# Mutating a nanobody against thiamine-phosphate synthase

The surface covered by this nanobody was a patch of helix and adjoining loop on thiamine-phosphate synthase from Nitrospirota, where an exposed tryptophan sat among polar and charged side chains.

Target sequence: MPSIDFKVYLISDRTKTLGRPLSQVIGEAGRAGIAAVQFREKDLTLREQFEFASEIRSAAKQHKMQFFVNDRVDLCLALDAEGVHLPSSGFPVTVAREILGGSKLIGVSCHSMEEVQRAEWEGADFALLGPVYDTPSKRAYGLPLGIDVFKKVRRSAAIPLFAIGGVDRSKLKEVIDAGADGVAVISAILSSPDVYRECRLLMDEMKRLQGV

Starting nanobody sequence: QVQLVESGGGLVQAGGSLRLSCAASGRISRFNIMGWYRQAPGKQRELVAAINRKGATRYGDFVKGRFTISRGNAKNTVYLQMNSLSVEDTAVYYCAAGEKTAPWPAVFNPEIWDYWGQGTQVTVSS

Folding the sequences together gives this model.
Amino acid sequence: MPSIDFKVYLISDRTKTLGRPLSQVIGEAGRAGIAAVQFREKDLTLREQFEFASEIRSAAKQHKMQFFVNDRVDLCLALDAEGVHLPSSGFPVTVAREILGGSKLIGVSCHSMEEVQRAEWEGADFALLGPVYDTPSKRAYGLPLGIDVFKKVRRSAAIPLFAIGGVDRSKLKEVIDAGADGVAVISAILSSPDVYRECRLLMDEMKRLQGV
Amino acid sequence: QVQLVESGGGLVQAGGSLRLSCAASGRISRFNIMGWYRQAPGKQRELVAAINRKGATRYGDFVKGRFTISRGNAKNTVYLQMNSLSVEDTAVYYCAAGEKTAPWPAVFNPEIWDYWGQGTQVTVSS
Repeated sequence: MPSIDFKVYLISDRTKTLGRPLSQVIGEAGRAGIAAVQFREKDLTLREQFEFASEIRSAAKQHKMQFFVNDRVDLCLALDAEGVHLPSSGFPVTVAREILGGSKLIGVSCHSMEEVQRAEWEGADFALLGPVYDTPSKRAYGLPLGIDVFKKVRRSAAIPLFAIGGVDRSKLKEVIDAGADGVAVISAILSSPDVYRECRLLMDEMKRLQGV
Repeated sequence: QVQLVESGGGLVQAGGSLRLSCAASGRISRFNIMGWYRQAPGKQRELVAAINRKGATRYGDFVKGRFTISRGNAKNTVYLQMNSLSVEDTAVYYCAAGEKTAPWPAVFNPEIWDYWGQGTQVTVSS
């Protein structure tokens, strides 16, 4: 069974790379030590996702990044990804596990304590909990959970729990002090003018905050 | 034959604590789920807590953080630590076990559980 030992979980969005090819940005992140990436390009057709994800899979493999596919259990199998990442509206974890077996990781996007508890019960390997902070992309969907809710959920959760939503370097101390096992980021890395440097700064700060 | 044997029930004052134990007898592979139900007079049996093979837990809404289910070191042993008890917790508490994994909502359905104990009485006095 693969393990969850990564601390920064990078989620793709090809529209947020400042015009750079996504594979180049992912490669820079991997070279800087980012150890996990989720391919998440929901607006593409399945054929387009397969072709694009194959390119990103190759870049991730070159830098020994664990590779996750958003939602599509079939793409996870077809690309021999390390795992699948399930949105809250996706397959139940038990169904994904039945299809994938024990050798693949399953991550779940969660927005409440109940969703984290359900993900644990059903056998998820890790969960994202958010949005923790306000973000422009999520303002139309309601209030952020806040750090106090994150702390409460962390105390009851047994699986690794990552903070997501408005998390950047300035928020790392607060989320790690709240007990986060790591952070999930999109534009904080992808939209940086210097991806390598930003990833190094994130990794160094994470190590400092977690006592390594 | 699988038999589940509960222990630890009894009389306790409101605000007090009890710890229930359940052990399976007979050679059985590890159950995929184990749990506790309770039944008060005139009411239907309701889930108190469930725990799966990986140690993930689920509780009935009425528990509100007062109870904790855990696995013991011995195979197919579970405990229920009950704190801050009130008169409304007075019931017969039953241990249950299931051979198959269960989806999150299914643990509330008594029919998915394959084995049941005889029950142990918990009485909370004011």

All structures and changes in binding were computed predictions, and none was checked by experiment. Residues are numbered sequentially along each chain, without an antibody numbering scheme.

At the start, the binder surrounded target Trp121 with Ile33 from its first binding loop (CDR1), Ala50, Asn52, Ala56 and Arg58 from CDR2, and Ala102, Trp104 and Val107 from CDR3. Each variant was made by mutating the best binder so far, called the baseline, and was compared with it.

## Pro105 to Asp and Ile112 to Asn

The first variant changed two CDR3 residues, Pro105 to Asp and Ile112 to Asn. Neither original residue had a steady target contact. Predicted affinity improved greatly over the starting design, and the pair entered the baseline.

The new side chains made no lasting contact either. However, binder Asn52 gained a hydrogen bond to the backbone of target Glu120, while binder Lys54 formed a salt bridge with target Asp125 and rested against target Ile159. A change in loop shape may have seated the binder better, but neither mutation could be credited alone.

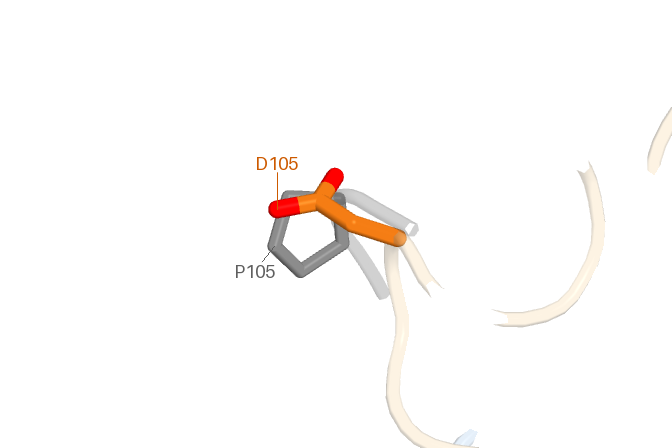
Pro105 to Asp is shown with the old side chain gray and the new one orange; target residues, blue in close-ups, were too distant to draw here. The close-ups each come from a single predicted structure, whose polar contacts are dashed; only those that persist from model to model count as bonds in the text.

## Asn52 to Trp

In CDR2, Asn52 lay against target Trp121 and hydrogen-bonded to the target backbone at Glu120 and Trp121. In the model, mutating it to Trp appeared to leave the binder far worse at binding, so the baseline stood.

No reliable pose emerged. A bulky indole probably could neither fit this position nor reproduce the small amide's hydrogen bonds.

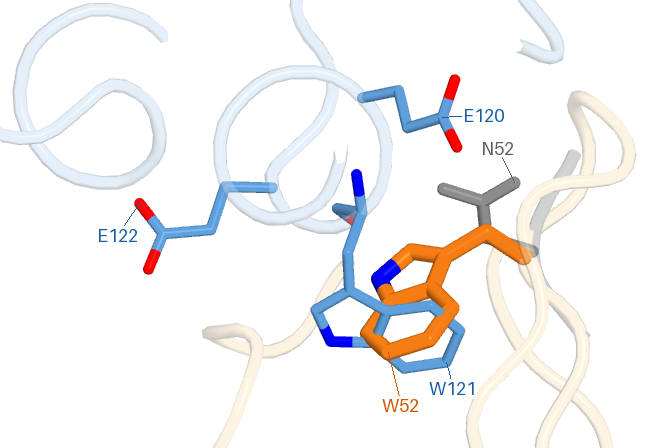
Asn52 to Trp is laid onto the earlier design's pose, beside target Glu120, Trp121 and Glu122.

## Asn52 to Lys

The same Asn52, with its hold on the target backbone, was next changed to Lys. In terms of predicted binding, this was a large step backward from the baseline.

Lysine kept the contacts with target Trp121 but lost the bond to Glu120, and the pose shifted. Binder Lys54 left target Asp125 and Ile159, and binder Pro103 left target Thr94. Both replacements suggested that this position needed a short, precisely placed polar group.

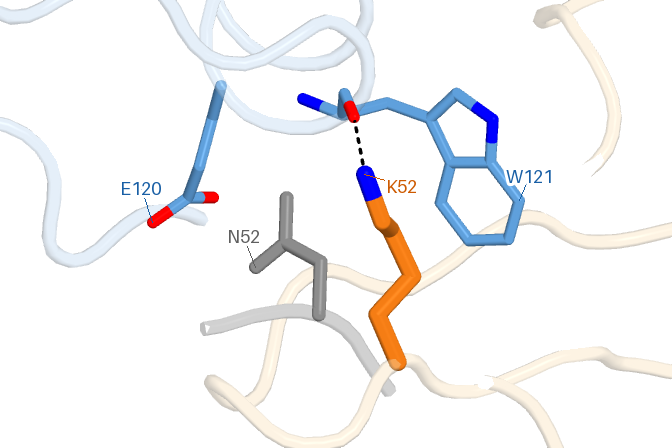
Asn52 to Lys is shown with target Glu120 and Trp121.

## Trp104 to Arg

Trp104 in CDR3 lay across target Gln117, Arg118, Trp121 and Glu122, and its backbone hydrogen-bonded to that glutamate. The change to Arg was predicted to hurt binding severely and was not kept.

The variant could not be placed with confidence. Arginine likely lacked the broad ring surface needed here, and its charge may have been unwelcome beside target Arg118.

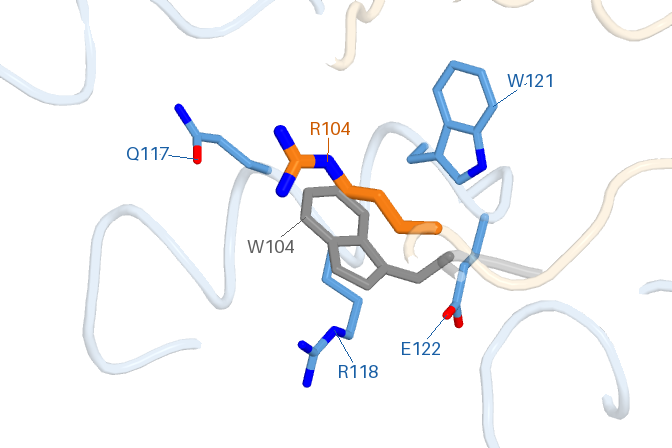
Trp104 to Arg is shown with target Gln117, Arg118, Trp121 and Glu122.

## Trp104 to Asn

Another variant replaced binder Trp104, spread over that same target helix, with Asn. The computed binding outlook was strongly negative, and Trp stayed.

Again the pose was uncertain. Since a neutral residue also fared badly, lost aromatic packing seemed a better shared explanation than charge.

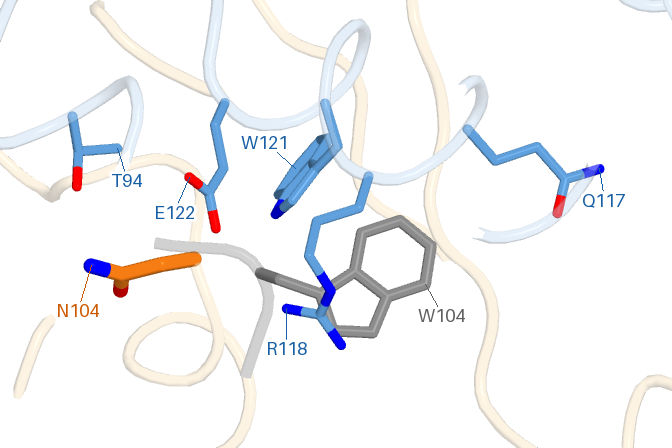
Trp104 to Asn is shown with target Thr94, Gln117, Arg118, Trp121 and Glu122.

## Gly98 to His

Binder Gly98, at the base of CDR3, had no stable contact with the target. If mutated to His, the binder was expected to bind more strongly, and this variant became the baseline.

His98 made no steady contact itself, but binder Lys100 gained a salt bridge with target Glu98. Meanwhile, the backbone of binder Ala102 lost its hydrogen bond to target Trp121, and binder Pro103 and Trp104 stopped packing against target Thr94 and Glu122, respectively. Replacing a flexible glycine may have favored a more useful loop conformation.

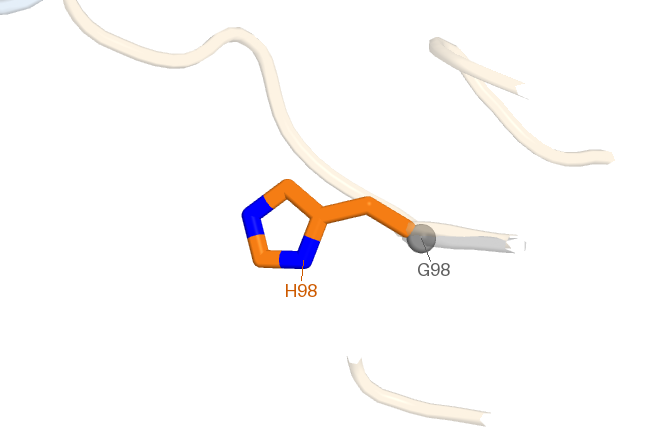
Gly98 to His is shown, with no target residue near enough to draw.

## Thr57 to Ile and Arg58 to Tyr

This CDR2 variant combined Thr57 to Ile with Arg58 to Tyr. The threonine had only grazed target Trp121, whereas the arginine had packed against it. Predicted affinity diminished sharply versus the baseline, and both mutations were dropped.

Each new side chain merely brushed target Trp121. Binder Asn52 lost its bond to target Glu120, and binder Lys54 lost target Asp125. This loosening of CDR2 apparently outweighed the restored bond from binder Ala102 and a new salt bridge between binder Asp105 and target Arg118. The two mutations' shares could not be separated.

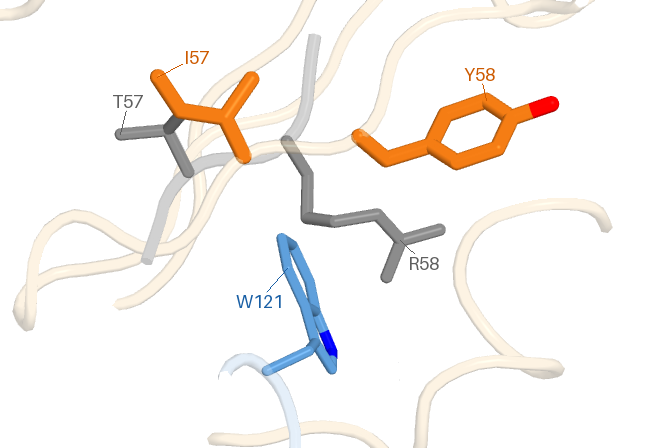
Thr57 to Ile and Arg58 to Tyr are shown with target Trp121.

## Thr101 to Asn

Thr101 in CDR3 rested on target Glu122. As modelled, mutating it to Asn left the binder worse at binding, so the baseline was unchanged.

Asparagine touched the same glutamate, and binder Ala102 regained its bond to target Trp121. The contacts did not explain the decline.

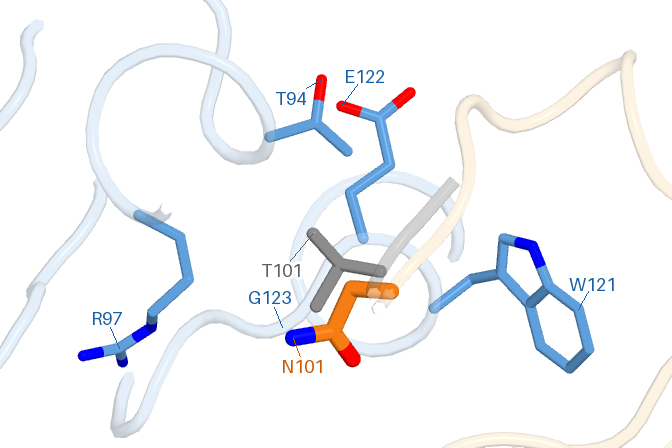
Thr101 to Asn is shown with target Thr94, Arg97, Trp121, Glu122 and Gly123.

## Ala56 to Lys

Ala56 in CDR2 nestled against target Glu120 and Trp121. For predicted binding, its mutation to Lys was a major step backward and was discarded.

No dependable pose was found. Although lysine can pair with glutamate, a space suited to a methyl group was probably too tight for it.

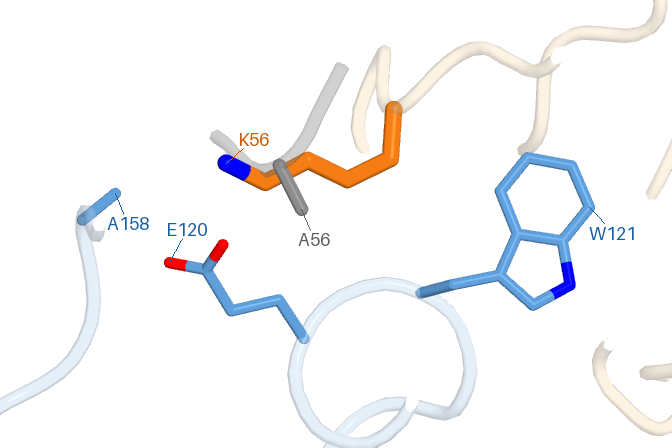
Ala56 to Lys is shown with target Glu120, Trp121 and Ala158.

## Gly55 to Glu

Gly55 in CDR2 made only glancing contact with target Ala158. The change to Glu was computed to be roughly neutral for binding, and the baseline kept Gly.

Glutamate touched that alanine just as lightly. This position seemed to lie at the rim, with room for a side chain but little for it to grip.

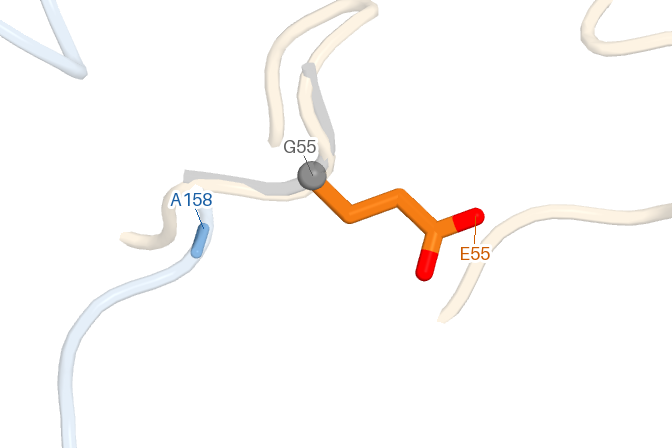
Gly55 to Glu is shown with target Ala158.

## Arg58 to Lys

Binder Arg58, which leaned on target Trp121, was changed to Lys. The predicted outlook for binding was negative, and Arg was retained.

Lysine still met the tryptophan, and binder Ala102 recovered its backbone bond to it. Positive charge alone seemed insufficient, perhaps because arginine's flat guanidinium group lies against an indole better than lysine's amine does.

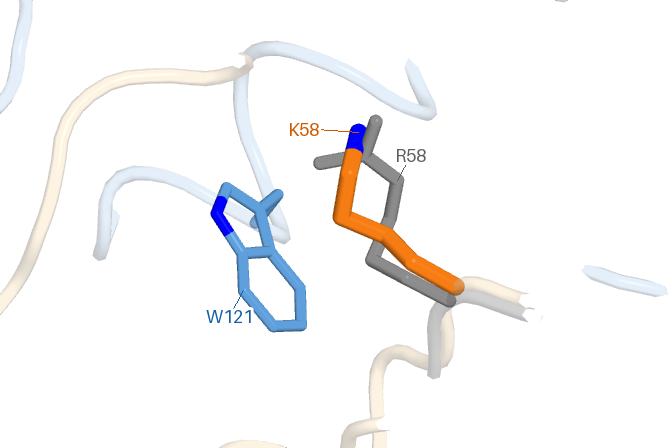
Arg58 to Lys is shown with target Trp121.

## Arg58 to Trp

The same arginine, packed beside target Trp121, was then replaced with Trp. With this mutation, the binder was expected to bind far less strongly, and the baseline held.

The model gave no trustworthy arrangement of the complex. A rigid double ring may have crowded the binder residues already surrounding target Trp121.

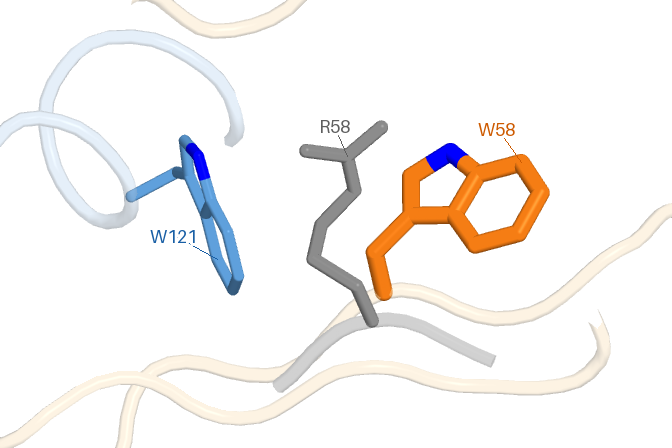
Arg58 to Trp is shown with target Trp121.

## Trp104 to Leu

In this baseline, binder Trp104 covered target Gln117, Arg118 and Trp121, with a backbone bond to target Glu122. On mutation to Leu, predicted affinity fell far below the baseline's, so Trp remained.

Leucine lost target Gln117 but kept the other contacts, and the bond from binder Ala102 returned. Hydrophobicity was apparently not enough: as with Arg and Asn, the indole's broad face was missing.

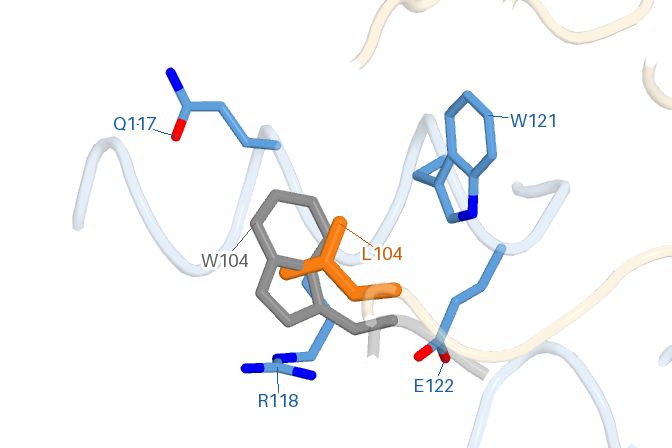
Trp104 to Leu is shown with target Gln117, Arg118, Trp121 and Glu122.

## Thr101 to Tyr

Binder Thr101, whose packing partner was target Glu122, was changed to Tyr. In the model, this appeared to leave the binder better at binding, and it became the baseline.

Tyrosine kept that contact and reached target Arg97 and Gly123. Its ring probably covered surface that Thr and Asn were too short to reach. The gain came despite binder Lys54 now lying near the like-charged target Arg97. The bond from binder Ala102 also returned, but it had done so in poorer variants too.

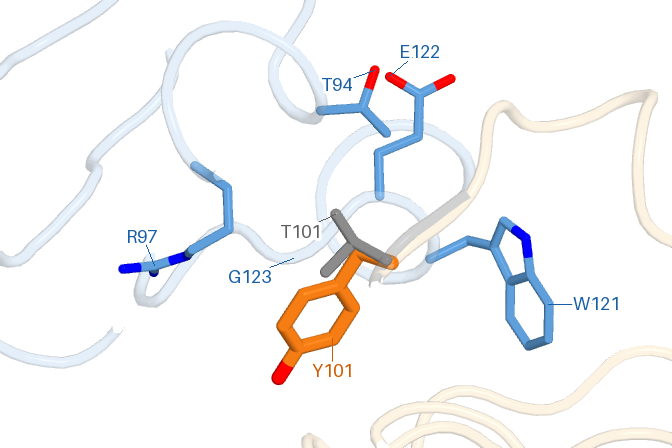
Thr101 to Tyr is shown with target Thr94, Arg97, Trp121, Glu122 and Gly123.

## Arg58 to Gly

Mutating binder Arg58 to Gly removed the side chain that lay against target Trp121. In terms of computed binding, this was a step backward and was not carried forward.

Glycine had no persistent contact. Binder Trp104 also lost its packing with target Gln117 and Arg118 and its bond to target Glu122, although binder Lys54 gained contact with target Gly123. The arginine may therefore have helped steady the wider interface.

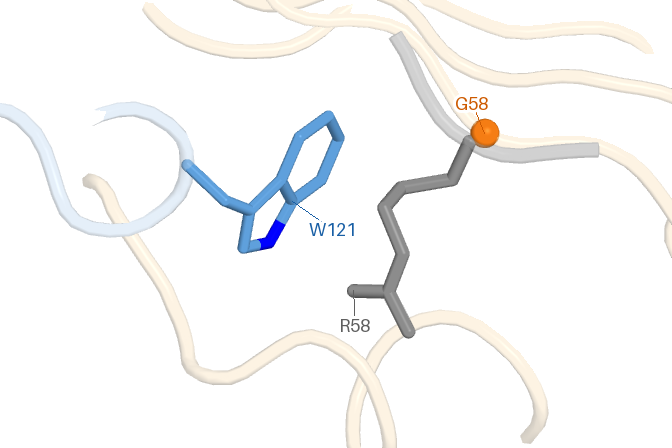
Arg58 to Gly is shown with target Trp121.

## Arg58 to Lys alongside Tyr101

Binder Arg58, still against target Trp121, was changed to Lys in the baseline carrying Tyr101. The change was again predicted to hurt binding and was set aside.

Lysine preserved the contact, so the likely difference was once more the shape of the charged group.

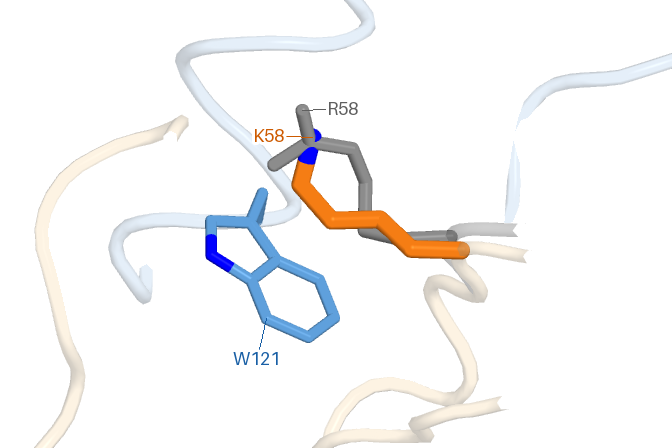
Arg58 to Lys is shown beside target Trp121.

## The resulting design

The best design overall carried Gly98 to His, Thr101 to Tyr, Pro105 to Asp and Ile112 to Asn, all in CDR3. It was predicted to bind far better than the start, with a confidently modelled interface.

Final sequence: QVQLVESGGGLVQAGGSLRLSCAASGRISRFNIMGWYRQAPGKQRELVAAINRKGATRYGDFVKGRFTISRGNAKNTVYLQMNSLSVEDTAVYYCAAHEKYAPWDAVFNPENWDYWGQGTQVTVSS

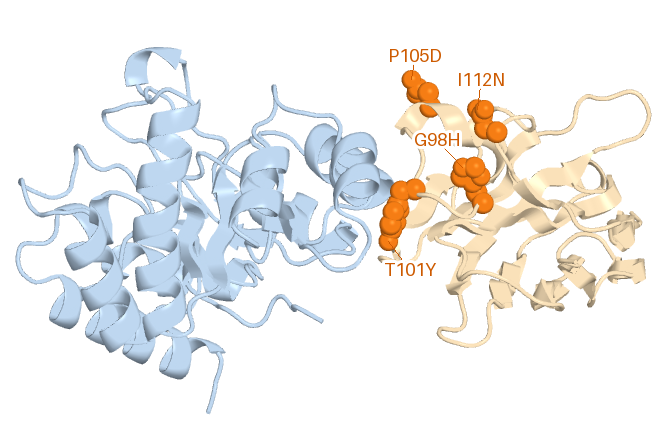
The whole final complex is shown with the target pale blue, the binder pale orange and the side chains that differ from the start as orange spheres.

## What this target wants from a binder

The predictions favored enclosing target Trp121 with binder Ile33, Ala50, Asn52, Ala56, Arg58, Trp104 and Val107. Among those tested, position 52 preferred a short amide that bonded to the target backbone, 56 a small side chain, 58 an arginine and 104 a broad indole.

Around this core, they favored a tyrosine at binder position 101 and salt bridges from binder Lys54 and Lys100 to target Asp125 and Glu98, respectively. They also favored binder His98 and the pair Asp105 and Asn112, which probably acted through loop shape.

They argued against long or bulky residues at binder positions 52 and 56, against Asn at 101, and against replacing Arg58 or Trp104, even with a side chain that kept the charge or the hydrophobic character.